The target was a DUF551 domain-containing protein from Acinetobacter.

Target sequence: MEWISVEAEKPKRNKNVLLNCILRKNGRPLTCIGFWSIEPDEEPVFVLDDNFTELKGVTHWMPLPEPPKN

Starting nanobody sequence: EVQLVESGGGVVQPGGSLRLSCAASGFDLRRHMMYWYRQAAGIERELIAAIVSKTSTIYVDSVKGRFTISRDNSENTMYLQMNSLRAEDTGLYYCARPSRYYFSLRAEDMGIWGQGTLVTVSS

All structures and outcomes described here were predicted by computation, and none was tested experimentally.

The first variant carried Tyr101Ile in the binder's CDR3. The tyrosine had hydrogen-bonded to target Ser37, formed a backbone hydrogen bond with Glu54, and rested against Val45, Val47, Phe52 and Thr53. The mutation was expected to leave the complex about as stable as before, so the starting design remained the baseline. Isoleucine touched only target Glu43, but binder Arg100 reached target Phe35 and Ser37, which may have offset the loss.

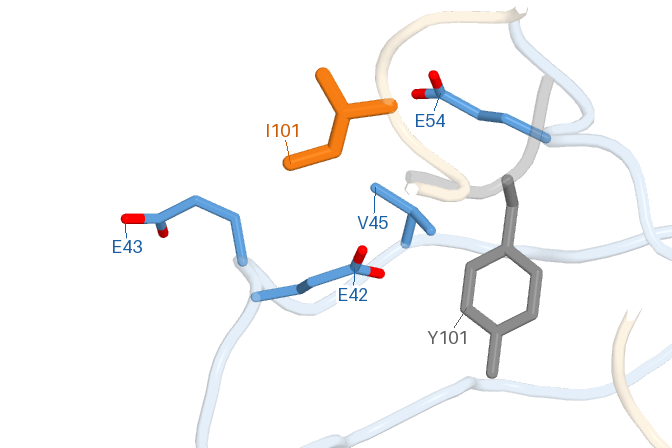
Tyr101Ile near target Glu43, Val45 and Glu54, with the old binder overlaid on the new pose, the old side chain gray, the new one orange and target residues blue. These views use one predicted model apiece and draw its polar contacts as dashes; some don't hold up in repeat predictions, and the text doesn't count them.

Next came Arg31His + Lys54Ser + Ser99Gly + Tyr101Asn. Arg31 in CDR1 and Lys54 in CDR2 had both formed salt bridges with target Asp49, Ser99 had grazed target Glu42, and Tyr101 had made the contacts just described. This binder was predicted to stick far worse than the baseline, and it could not be placed reliably on the target. Removing both partners of Asp49 was a plausible cause, although no single mutation could be blamed.

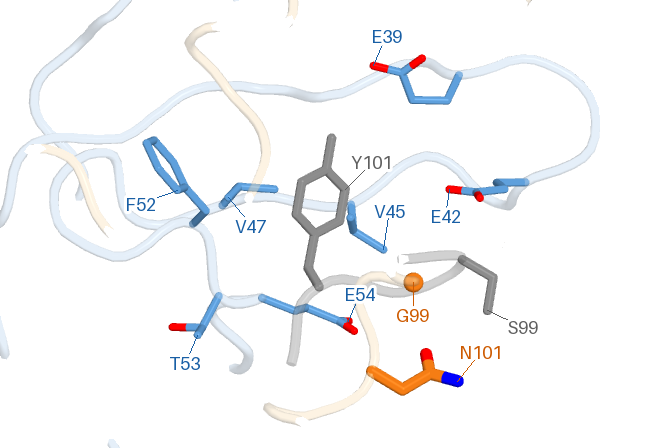
Tyr101Asn and Ser99Gly overlaid on the earlier pose, near target Glu42, Val47 and Phe52.

Ser53Met enlarged a CDR2 residue that lay against target Asn51. Predicted affinity turned out far lower. No dependable binding arrangement emerged, perhaps because the long methionine lacked room beside this target loop.

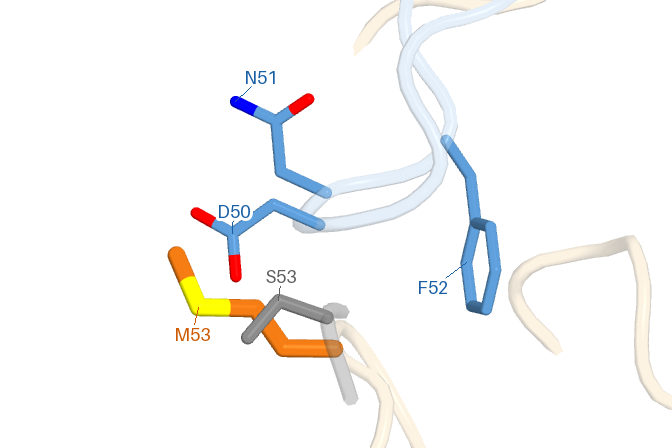
Ser53Met beside target Asp50, Asn51 and Phe52.

Met33Tyr replaced a CDR1 methionine that leaned on target Phe52. The variant's modelled grip was far looser than before. Its position on the target was uncertain, but a rigid ring may have fitted poorly where a flexible chain could adapt.

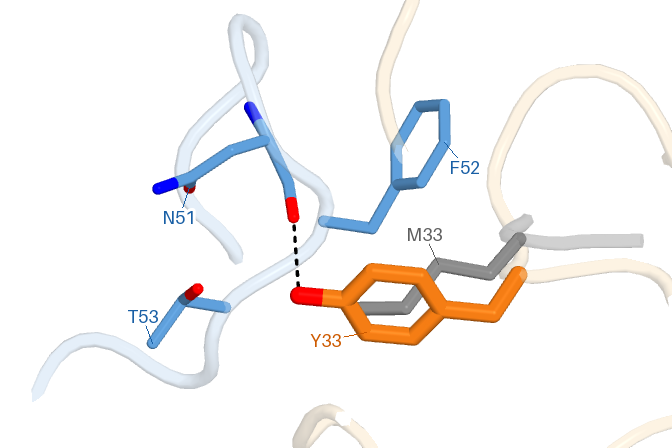
Met33Tyr beside target Asn51, Phe52 and Thr53.

Tyr101Arg returned to the tyrosine that spanned target Ser37, Val47 and Glu54. Tighter binding was computed, and this variant became the baseline. Arginine kept the hydrogen bonds to Ser37 and Glu54, still lay against Val47 and Thr53, and added a hydrogen bond to the backbone of target Phe52. Binder Arg97 also gained a salt bridge with target Asp41. A long chain with a positive tip probably suited this surface, where nonpolar groups sat among acidic ones.

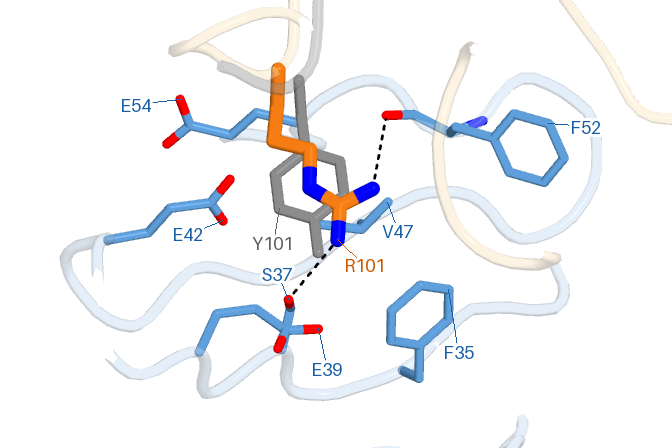
Tyr101Arg among target Ser37, Val47, Phe52 and Glu54.

Arg97Ser shortened the CDR3 residue that formed salt bridges with target Asp41 and Glu42. It was expected to weaken the complex and was not kept. Serine made no lasting contact, suggesting that this acidic loop called for reach and positive charge.

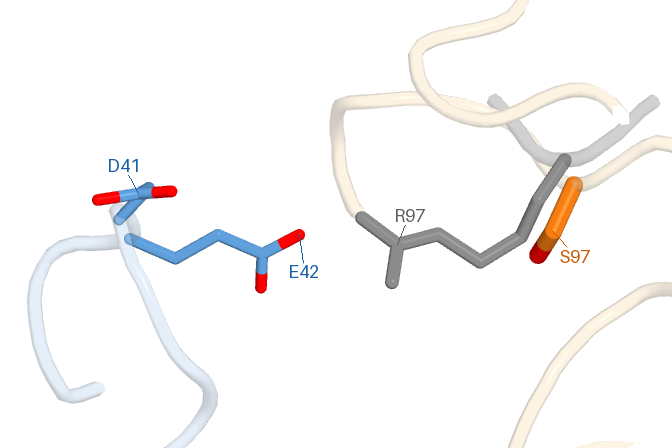
Arg97Ser near target Asp41 and Glu42.

His32Ala removed a CDR1 ring that touched and hydrogen-bonded to target Glu39. The resulting binder was predicted to stick worse than the baseline. Alanine only brushed target Phe52, and binder Arg97 lost its salt bridge with target Glu42. The histidine may therefore have supported a neighboring interaction as well as making its own.

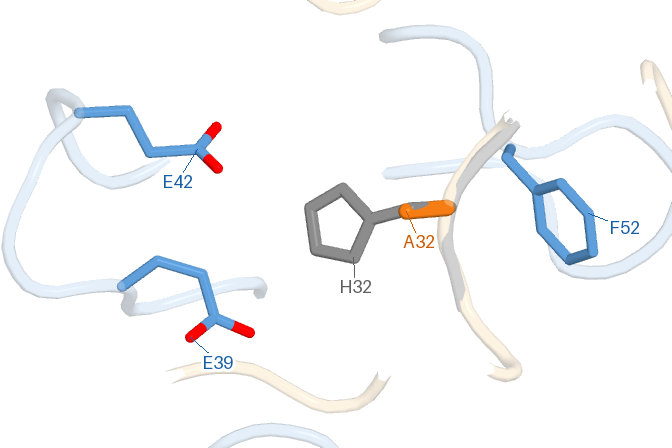
His32Ala with target Glu39, Glu42 and Phe52.

In Asp28Ser + Arg31Tyr + Ser99Ala + Arg106Asp, only Arg31 had been closely engaged: it hydrogen-bonded to target Asn16 and the Asn14 backbone, lay on Phe35 and paired with Asp49. Modelled affinity came out far lower. Tyrosine retained the Asn14 and Phe35 contacts but lost those with Asn16 and Asp49, while the other mutated positions still had little or no contact. The loss of Arg31 was the likeliest explanation, though the overall drop in positive charge could also have hurt against an acidic site.

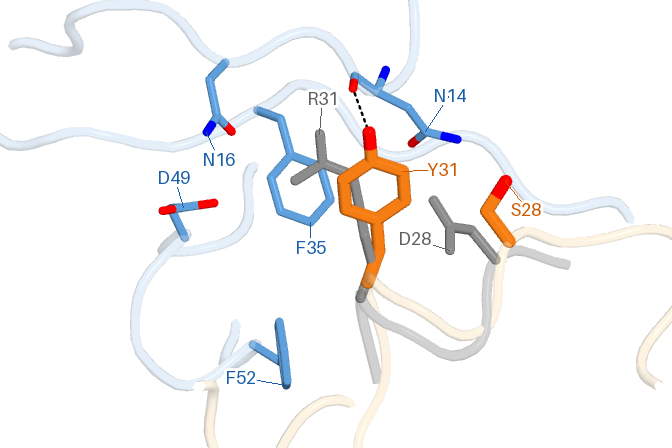
Arg31Tyr and Asp28Ser with target Asn14, Asn16, Phe35 and Asp49.

Ser53Ala took the hydroxyl off the serine beside target Asn51. The predicted grip was about as tight as before, and the baseline stayed. Alanine touched Asn51 too. Together with the methionine result, this suggested that small size mattered more here than the hydroxyl.

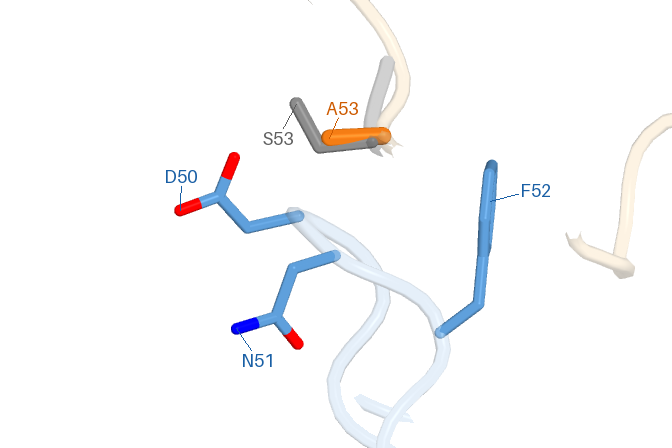
Ser53Ala beside target Asp50, Asn51 and Phe52.

Lys54Ile replaced a lysine that paired with target Asp49, lay along Asp50 and Phe52, and shared a backbone hydrogen bond with Asp50. Computed binding was essentially unaltered, so lysine was retained. Isoleucine gave up the salt bridge but preserved the backbone bond and the contacts with Asp50 and Phe52. The charge seemed dispensable, possibly because binder Arg31 still engaged Asp49.

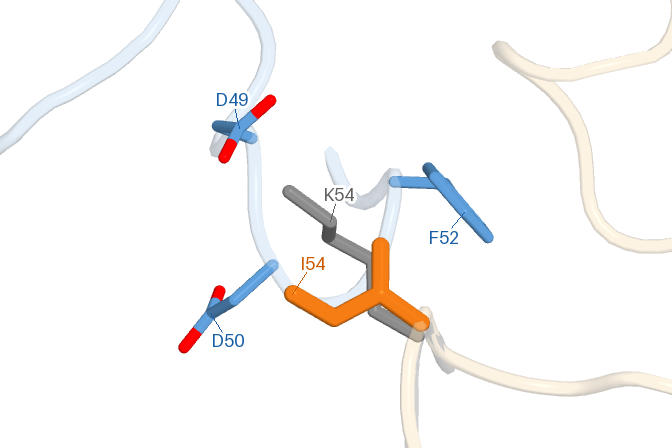
Lys54Ile beside target Asp49, Asp50 and Phe52.

Gly26Ile added a side chain where CDR1 skimmed target Glu39 and Pro40. The complex was expected to be about as strong as before, and the mutation was not adopted. Isoleucine settled against Pro40, a peripheral contact that apparently added little.

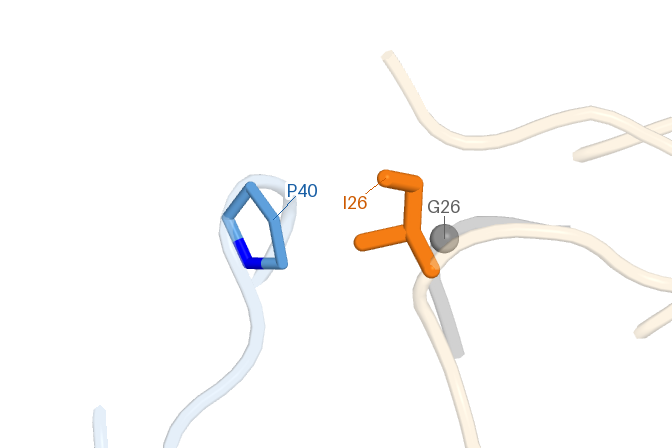
Gly26Ile beside target Pro40.

Asp28Thr altered a CDR1 residue with no stable target contact. This binder was predicted to stick about as well as the baseline, which stayed in place. Threonine only grazed target Asn14 and Glu39, probably too lightly to matter.

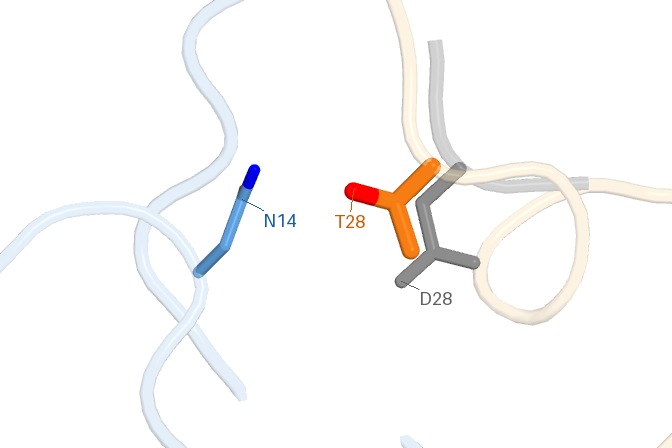
Asp28Thr near target Asn14.

Met33Arg + Tyr102Ser + Phe103Pro + Ala107Pro changed CDR1 and CDR3 together. Met33 had rested on target Phe52 and Phe103 had brushed target Thr53, while the other two had no persistent contact. Predicted affinity turned out higher, and all four mutations joined Tyr101Arg in the baseline.

Arg33 touched target Phe52 and Thr53 and hydrogen-bonded to the Asn51 backbone, while Pro103 sat against Thr53. Binder Arg100 gained contacts with target Phe35, Ser37 and Glu39, as binder Arg101 let go of target Ser37, Val47 and Phe52. Arginine at position 33 may have combined methionine's flexibility with a useful polar tip, and the prolines may have stiffened CDR3, but their contributions could not be separated.

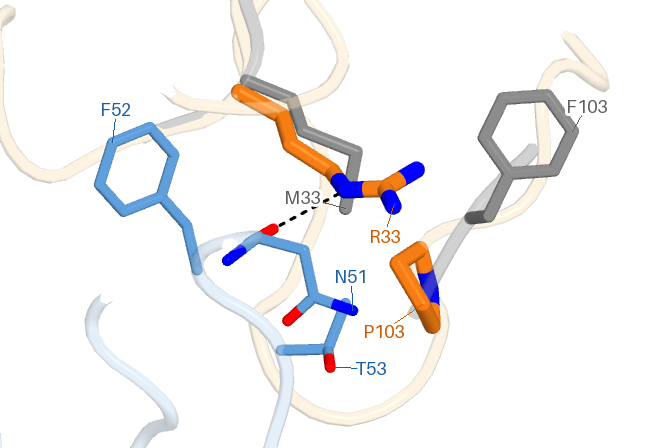
Met33Arg and Phe103Pro beside target Asn51, Phe52 and Thr53.

Leu29Ser replaced a CDR1 leucine that had no steady partner on the target. Binding was computed to be tighter, and the mutation was carried forward. Serine had no steady partner either, but binder Arg101 took over from Arg100 in touching target Phe35, hydrogen-bonding to Ser37 and forming a salt bridge with Glu39. An indirect shift in the loops was possible, since contacts at position 29 did not explain the gain.

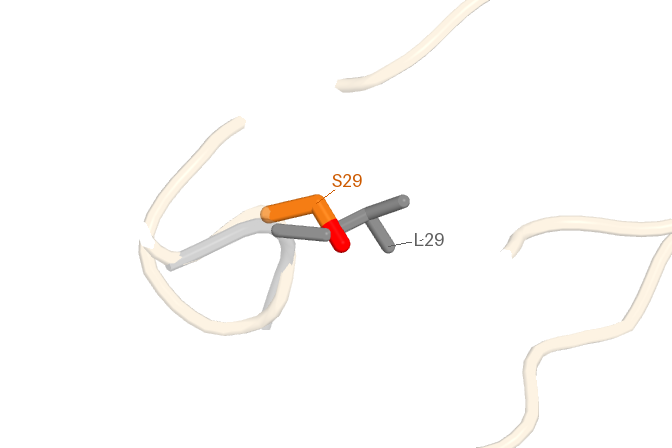
Leu29Ser, with no target residue close enough to be drawn.

Arg30Phe + Arg31Ser + Arg101Trp + Ile112Gly removed the arginines paired with target Asp49 and Glu39, at positions 31 and 101. Arg30 and Ile112 had only skimmed target Phe52 and Asp41, respectively. The modelled grip was far looser than before, with no trustworthy placement on the target. Losing two well-connected arginines probably contributed, although neither change was isolated.

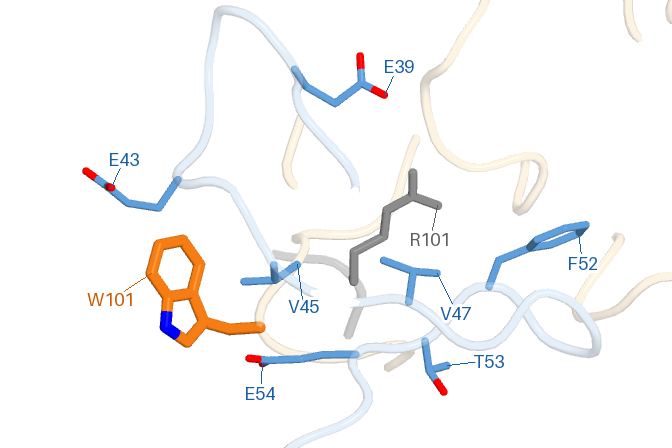
Arg101Trp overlaid on the earlier pose, near target Glu39, Val47, Phe52 and Glu54.

Arg31Tyr + His32Arg + Arg33Ile + Arg101His changed residues whose target partners included Asp49, Glu39, Asn51 and Ser37, respectively. The combination was expected to weaken the complex and was not kept. Tyr31 and Ile33 retained some packing but no polar contacts. Arg32 paired with target Glu42 instead of bonding to Glu39, and His101 kept the Ser37 hydrogen bond without the Glu39 salt bridge. Binder Ser53 and Lys54 also lost hold of target Asn51 and Asp50. The new salt bridge apparently could not repay these scattered losses.

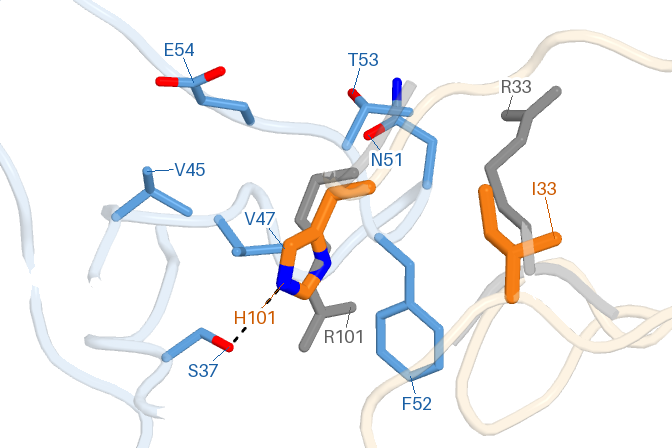
Arg101His and Arg33Ile with target Ser37, Val47, Asn51 and Phe52.

The best design overall carried Leu29Ser + Met33Arg + Tyr101Arg + Tyr102Ser + Phe103Pro + Ala107Pro. It was predicted to bind far better than the starting nanobody, through a confidently modelled interface.

Final sequence: EVQLVESGGGVVQPGGSLRLSCAASGFDSRRHRMYWYRQAAGIERELIAAIVSKTSTIYVDSVKGRFTISRDNSENTMYLQMNSLRAEDTGLYYCARPSRRSPSLRPEDMGIWGQGTLVTVSS

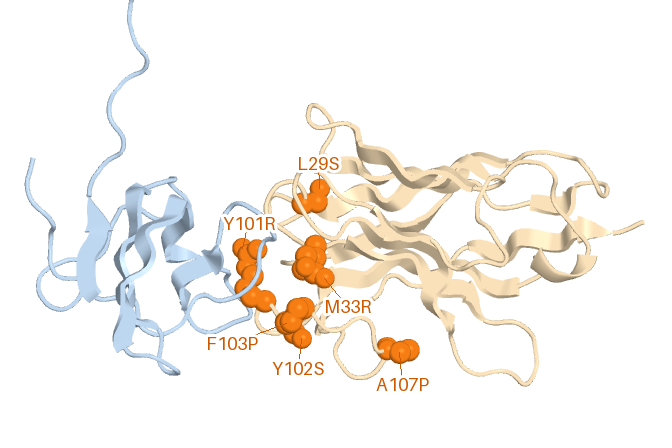
The final complex, with the target pale blue, the binder pale orange and side chains that differ from the start as orange spheres.

Taken together, the predictions favored long, positive side chains that could reach the target's acidic loops while lying across its Phe35, Val47 and Phe52. Binder Arg31 served target Asn14, Asn16 and Asp49; Arg97 served target Asp41 and Glu42; and Arg101 served target Ser37, Glu39 and Glu54. They also favored histidine at binder position 32, a flexible chain at 33 and a small residue at 53. Position 54 accepted lysine or isoleucine with its backbone bond intact, serine at 29 seemed to help indirectly, and proline at 103 was supported only as part of a group. The changes to avoid were a large side chain at 53, tyrosine at 33, truncation at 32 or 97, and combinations that gave up Arg31.